# Designing a minibinder against a bacterial GAF domain-containing protein

The target is a GAF domain-containing protein from bacteria.

Target sequence: MSQAGAAASAAATPEEALWAITHTLPGLLGDREAHLQPGDLKAGEQQQYACGCFIVTPDEQHQVLVAPVNFGPTQRHMKIDITLGHPGTVVASKQPLLLANTDMHKSFVKILETFRAGSAVFAPLMWGSDALGVLICASQARHTFNKTDLAVHVAFSHLAAAQWIAHAGPAYFPYLTGH

Starting binder, 74 residues: MRKERLESVEPFFELPGGQDPTEILELIIEVFEEPTEETLEKLRKAMDPDSPNEKIVFESLKEVVKVLREEKDS

A model of the two together, with the target as the first chain:
């Protein structure tokens, strides 16, 4: 590919800006040795991470998955009901959430198709008083994330909100949903 | 005096790579790898001083680094 092709791609789409974040977070978060602790991985499980961002639709009825890392091959731009599961809870509450061990949470809804998260962090993309969406990082091993990891994740959710707006994310919705 | 209206921020009015998240992310990674006043200052200079969100990012990471240093000392 020529240098002209690289120059033409210098301007990131809103989703590409978020992918820079979601590709970076798994390497910064979590106890790299959580999977070695007794009971943190069950038989047949392999340590892995996933990261992605749900964005609230303009009609506020759904969230759309953007910038997915290690989600199923058809999950990019999937829509969920705005109230579904922990992503829905975070949009409504505008508060971050740490699930240290999903086995202890009866309301846990499996959204990720590549593995069942054993632990996860969620943080709202806050822009002023609005929650634009939810940034999610999940790990197969239980107890991968602690309060410090959540604080880092929250910081990145503020960056994600800023990047979404800076790259005209609201204008991107027709591309995401066909609208 | 020149009047520039900034009610709608045009994402492409700046030079290519203005608020490119890759640059900020590389500086954040540097802070985690070498949590010094020098790496924190480099990150601060790369952030938009008028962005409330980016201010929160910087202050949160500065506090996280402080906590991580204290945990190593205990």
């Amino acid at each position: 590919m020529s240098q002209a092709g690289a120059a033409a791609s210098a301007a990131a789409t809103p989703e590409e800006a978020l992918w820079a974040i979601t590709h970076t977070l798994p390497g910064l978060l979590g106890d790299r040795e959580a999977h070695l602790q007794p009971g943190d991985l069950k038989a047949g499980e392999q340590q892995q991470y996933a990261c992605g961002c749900f964005i609230v639709t303009p009609d506020e009825q759904h969230q759309v998955l953007v910038a997915p890392v290690n989600f199923g091959p058809t999950q990019r731009h999937m829509k969920i009901d705005i109230t579904l599961g922990h992503p829905g809870t975070v949009v409504a509450s505008k508060q971050p959430l740490l699930l240290a061990n999903t086995d202890m949470h009866k309301s846990f809804v499996k959204i990720l198709e590549t593995f069942r998260a054993g632990s996860a962090v969620f943080a709202p993309l806050m822009w002023g008083s609005d929650a634009l969406g939810v940034l999610i990082c999940a790990s197969q091993a239980r107890h991968t994330f602690n309060k410090t990891d959540l604080a880092v994740h929250v910081a990145f959710s503020h960056l994600a909100a800023a990047q979404w707006i800076a790259h005209a994310g609201p204008a991107y919705f027709p591309y995401l949903t066909g609208h | 005096m020149r009047k520039e209206r900034l009610e709608s921020v045009e994402p492409f009015f700046e030079l290519p790579g203005g608020q490119d998240p890759t640059e900020i992310l590389e500086l954040i990674i540097e802070v985690f790898e070498e949590p010094t006043e020098e790496t924190l200052e480099k990150l601060r200079k790369a952030m938009d001083p008028d962005s409330p969100n980016e201010k929160i990012v910087f202050e949160s990471l500065k506090e996280v680094v402080k906590v991580l240093r204290e945990e190593k000392d205990s």

Every structure and every effect of a substitution described here is predicted by computation, not measured.

## Contacts along binder helices 2 and 4

Step 1 is I56K. Carrying this substitution, the binder is predicted to bind more weakly than the current lead, which is the starting design. I56, in binder helix 4, packs against target H158, whereas the lysine variant has no reliable placement on the target. A branched hydrocarbon probably suits the face of the histidine ring better than a flexible, charged side chain does.

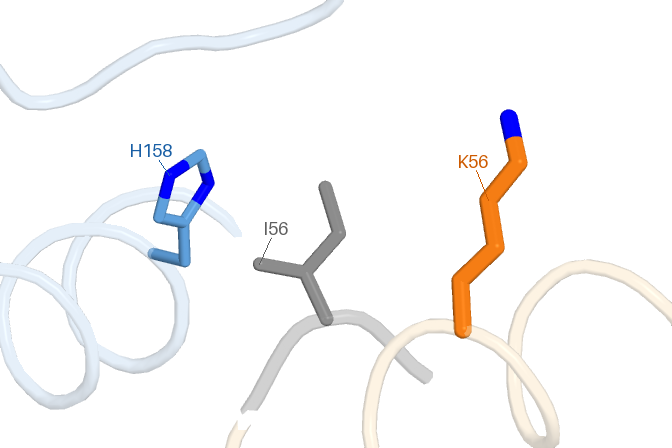
I56K beside target H158, overlaid on the earlier pose, with the old side chain gray, the new one orange and target residues blue. The close-ups each come from a single predicted structure, whose polar contacts are dashed; the text follows the consensus of the predictions, so the two can differ.

Step 2 is I28V, and the predicted outcome is a loss of affinity. I28, in binder helix 2, rests against target F156. With valine, the model cannot settle on a binding arrangement. Valine is also branched and nonpolar but is one carbon shorter, which suggests that reaching the aromatic ring matters.

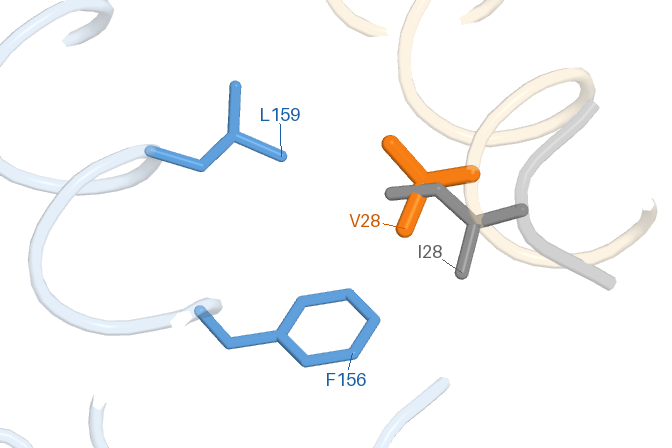
I28V with target F156 and L159.

Step 3 is Q19L. The variant's computed affinity appears lower than that of the current lead. Q19, in binder helix 2, only grazes target Q163 and H167, yet the leucine variant docks uncertainly. A polar side chain may suit this polar rim, but such faint contacts do not explain the result.

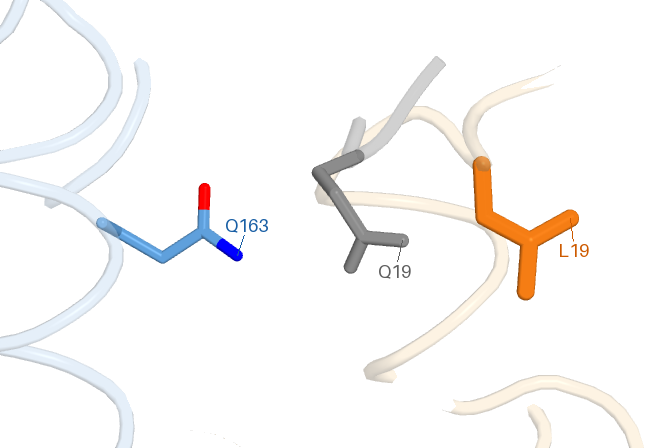
Q19L near target Q163.

Step 4 is L25A. Against the target, this variant is predicted to perform worse than the current lead. L25, in binder helix 2, lies across target A20, I21 and F156, bridging two target helices. The alanine variant yields no dependable complex, plausibly because a lone methyl group leaves this nonpolar patch unfilled.

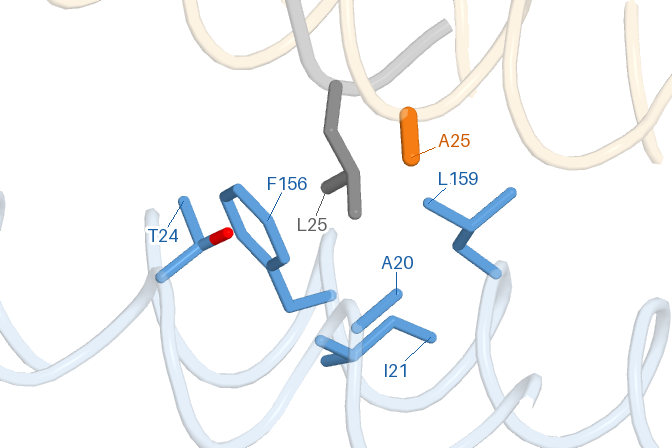
L25A overlaid on the earlier pose, with target A20, I21, T24, F156 and L159.

Step 5 is E54R. With it, the binder is probably weaker than the current lead, according to the prediction. E54, in binder helix 4, just brushes target Q163, and the arginine variant has no well-defined position. The charge reversal could disturb the binder or its approach to the target, but the contacts offer no explanation. The starting design remains the lead.

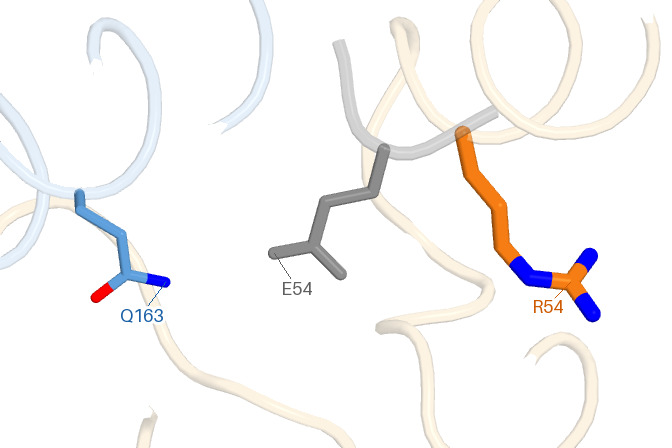
E54R overlaid on the earlier pose, near target Q163.

## The nonpolar face and a neighboring loop

Step 6 is L25M+F32L+S60A, and the predicted outcome is a large gain of affinity. The binder adopts a different pose. In its helix 2, M25 keeps the leucine's contacts with target A20 and I21 and meets T24 in place of F156. L32 packs against target V152, as the phenylalanine did. In binder helix 4, S60 hardly reached target A155, while A60 sits against it.

Methionine's flexibility may help it follow the target surface, leucine may fit beside V152 more easily than a rigid ring, and alanine removes a hydroxyl from a nonpolar spot. Because the substitutions arrive together, none can be credited alone. All three are carried forward in the new lead.

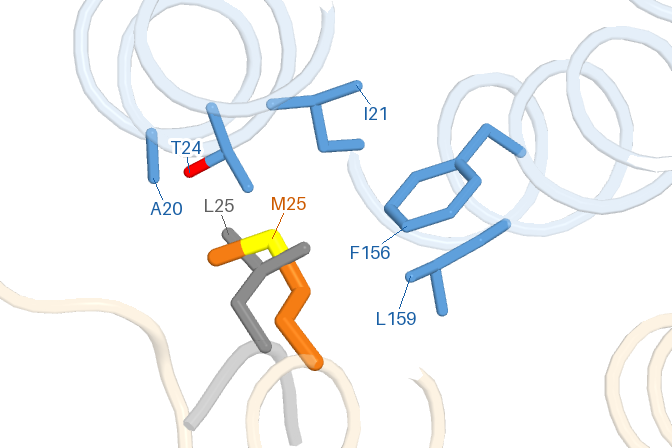
L25M with target A20, I21, T24, F156 and L159.

Step 7 is L15N+L32V+L61I. Its predicted affinity seems far lower than that of the current lead. L15, in a binder loop, packs against target H23, while asparagine makes no lasting contact. V32 still meets target V152, and I61, in binder helix 4, still meets target A155 as L61 did. However, the pose shifts, and binder N53 loses its hydrogen bonds to the backbone of target M126 and H158, along with its packing against A162.

Valine and isoleucine branch close to the backbone and may seat the helices differently, or the lost loop contact may be responsible. Either way, substitutions can keep their local partners while contacts elsewhere give way. The variant is set aside.

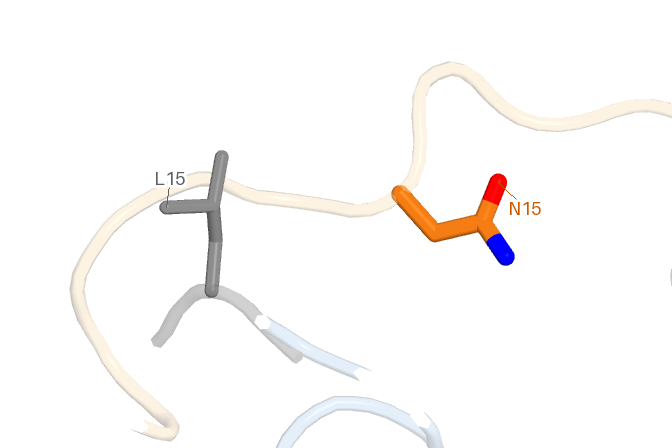
L15N, with the old binder overlaid on the new pose and no target residue close enough to be drawn.

## Helix 4 and its surroundings

Step 8 is A60M. Against the target, the variant is expected to perform far worse than the current lead. Binder A60 lies against target A155, and with methionine no convincing complex emerges. Two facing alanines imply closely spaced helices, with room for alanine or the original serine but probably not for a long side chain.

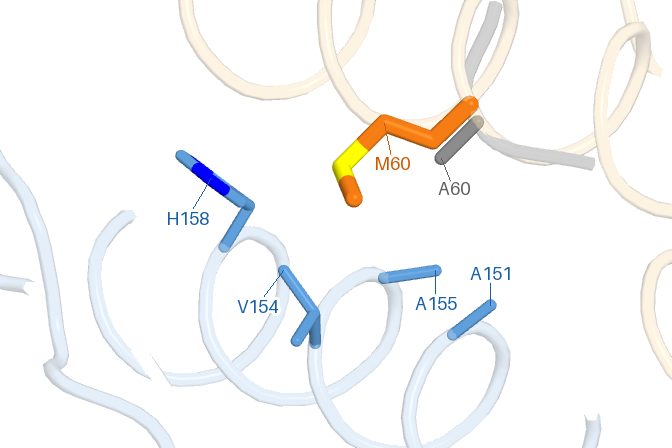
A60M with target A151, V154, A155 and H158.

Step 9 is L68W. Carrying it, the binder is predicted to be much weaker than the current lead. L68, in binder helix 4, packs against target T148 at the edge of the interface. The tryptophan variant cannot be placed with confidence. Its large, rigid ring system may fit poorly against either the threonine or the rest of the binder.

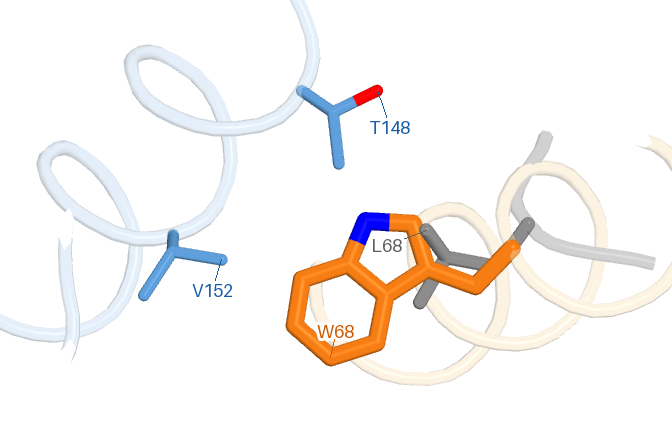
L68W with target T148 and V152.

Step 10 is I29L+N53T+L68N, and the predicted outcome is a large loss of affinity. In the lead, I29 of binder helix 2 packs against target L28, and binder L68 against target T148. N53, in binder helix 4, hydrogen-bonds to the backbone of target M126 and H158 and packs against W127 and A162.

The variant's docking is unresolved. Threonine lacks the amide that lets asparagine both donate and accept hydrogen bonds, making it a reasonable suspect. However, position 29 also changes shape and position 68 becomes polar, so the cause is not isolated.

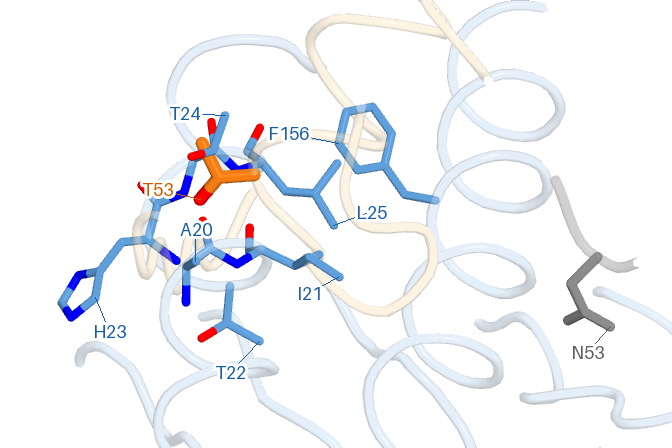
N53T overlaid on the earlier pose, with target A20, I21, T22, H23, T24, L25 and F156.

Step 11 is V64A. The modelled affinity appears far below that of the current lead. V64, in binder helix 4, covers target A151 and V152, whereas the alanine variant finds no secure arrangement. Removing two methyl groups probably leaves a gap. Alanine serves one turn away at position 60, so the appropriate size must be judged site by site. None of these helix 4 variants replaces the lead.

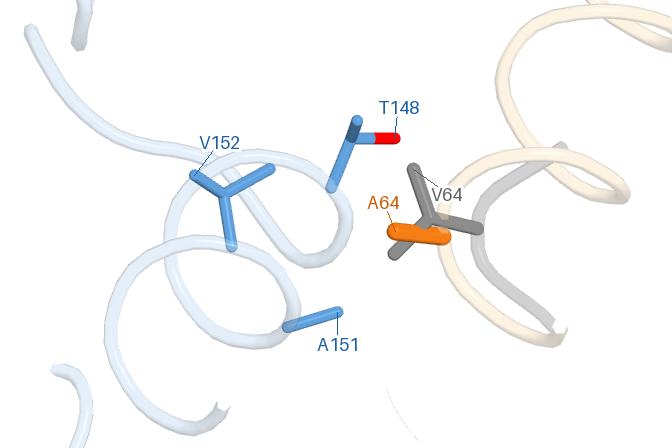
V64A with target T148, A151 and V152.

## Helix 2 and the N-terminal loop

Step 12 is R2H+M25Y+I29M. Against the target, this variant is predicted to perform far worse than the current lead. R2, in the binder's N-terminal loop, forms a salt bridge with target D31. Binder M25 packs against target A20, I21 and T24, and binder I29 against target L28.

The model gives the variant no trustworthy position. Histidine is shorter than arginine and mostly uncharged, tyrosine puts a rigid ring where leucine and methionine fit, and methionine lacks isoleucine's compact branch. Any of these could contribute, and the variant is dropped.

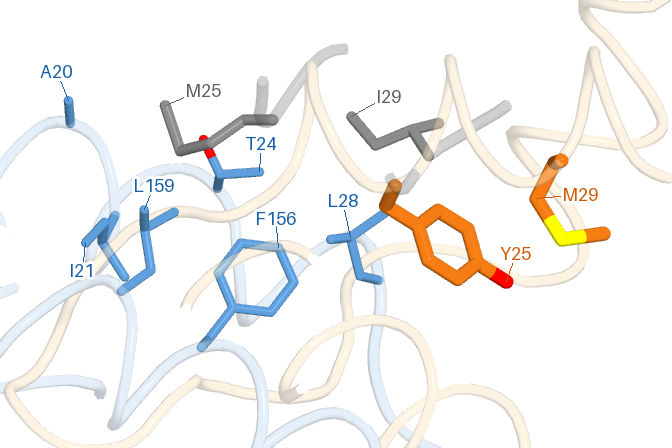
M25Y+I29M overlaid on the earlier pose, with target A20, I21, T24, L28, F156 and L159.

Step 13 is L32E. With this substitution, the binder is expected to bind far more weakly than the current lead. Binder L32 packs against target V152, as phenylalanine and valine also can, but the glutamate variant has no settled binding mode. A carboxylate pressed against valine would lose water without gaining a polar partner, which likely accounts for the result. Leucine stays.

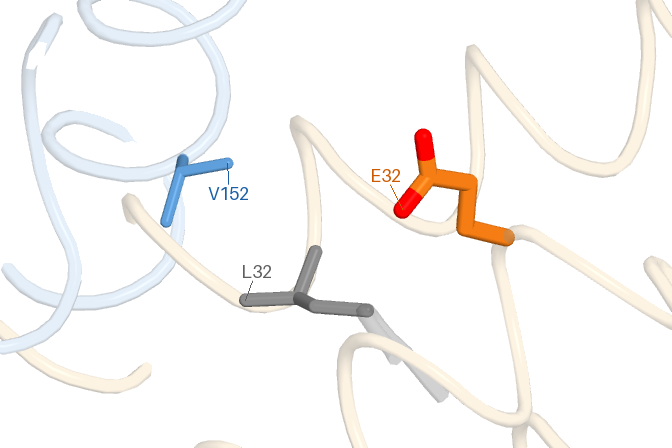
L32E overlaid on the earlier pose, beside target V152.

Step 14 is P21L, and the predicted outcome is a gain of affinity. In the current lead, P21 of binder helix 2 only skims target T24. With leucine the pose shifts, and the new side chain packs against target A17, L159 and Q163. Its longer reach apparently lets it span two target helices, burying nonpolar surface that proline leaves uncovered. P21L is carried forward, and this variant becomes the lead.

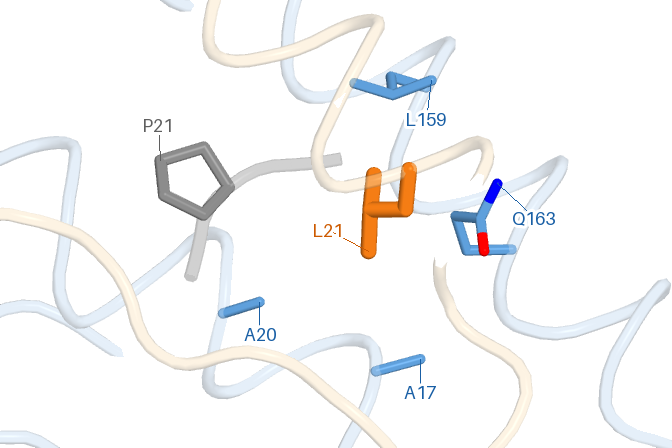
P21L, with the old binder overlaid on the new pose, beside target A17, A20, L159 and Q163.

## Helix 1 and the rim near target T148

Step 15 is E4G+V67L+L68E. The variant's predicted affinity seems far lower than that of the current lead. Position 4, in binder helix 1, has no persistent target contact as either glutamate or glycine. Positions 67 and 68, in binder helix 4, are in only marginal contact with target T148 before and after.

The pose nevertheless shifts. Binder L21 trades target A17 for I21, binder L32 gains target L28, and binder L61 loses target A155. Glycine may loosen helix 1, or the other substitutions may disturb the binder's own packing, but the contacts at the substituted sites do not explain the loss. The lead is unchanged.

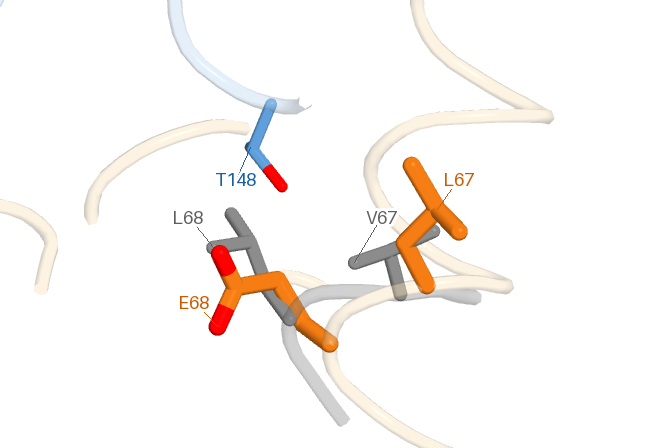
V67L+L68E near target T148.

## What the target wants from a binder

The best design is the lead from step 14, P21L+L25M+F32L+S60A. It has a confidently modelled interface and is predicted to bind far better than the starting design.

Final sequence: MRKERLESVEPFFELPGGQDLTEIMELIIEVLEEPTEETLEKLRKAMDPDSPNEKIVFEALKEVVKVLREEKDS

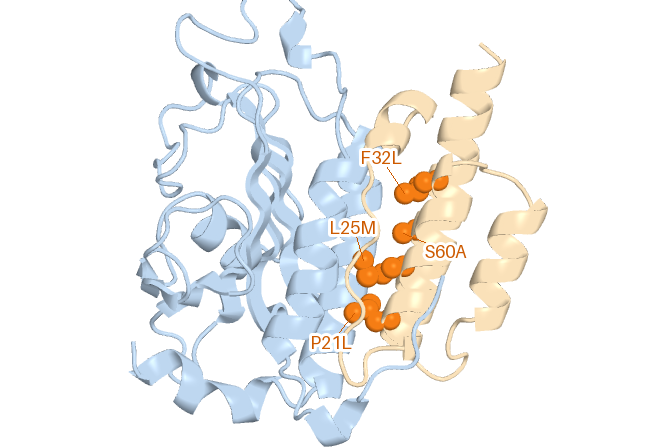
The whole final complex, with the target pale blue, the binder pale orange and side chains that differ from the start as orange spheres.

The predictions favor two binder helices presenting closely fitted nonpolar side chains. On helix 2, leucine at 21 reaches target A17, L159 and Q163, and methionine at 25 covers target A20, I21, T24 and F156. Isoleucines at 24, 28 and 29 meet target L159, F156 and L28, respectively, and leucine at 32 meets target V152. On helix 4, binder I56, V57, L61 and V64 line the target helix from A151 to L159, with a small alanine at 60 opposite target A155.

Polar contacts flank this surface. Binder N53 hydrogen-bonds to the backbone of target M126 and H158, while binder R5 forms a salt bridge with target D149 and a hydrogen bond to the backbone of target G30, although R5 is never varied.

The predictions disfavor charge at binder positions 32 and 56, trimming to alanine at 25 or 64 or to valine at 28, and added bulk at 60 or 68. They also advise care at the rim, where Q19L and E54R each lower computed affinity even though the original residues scarcely contact the target.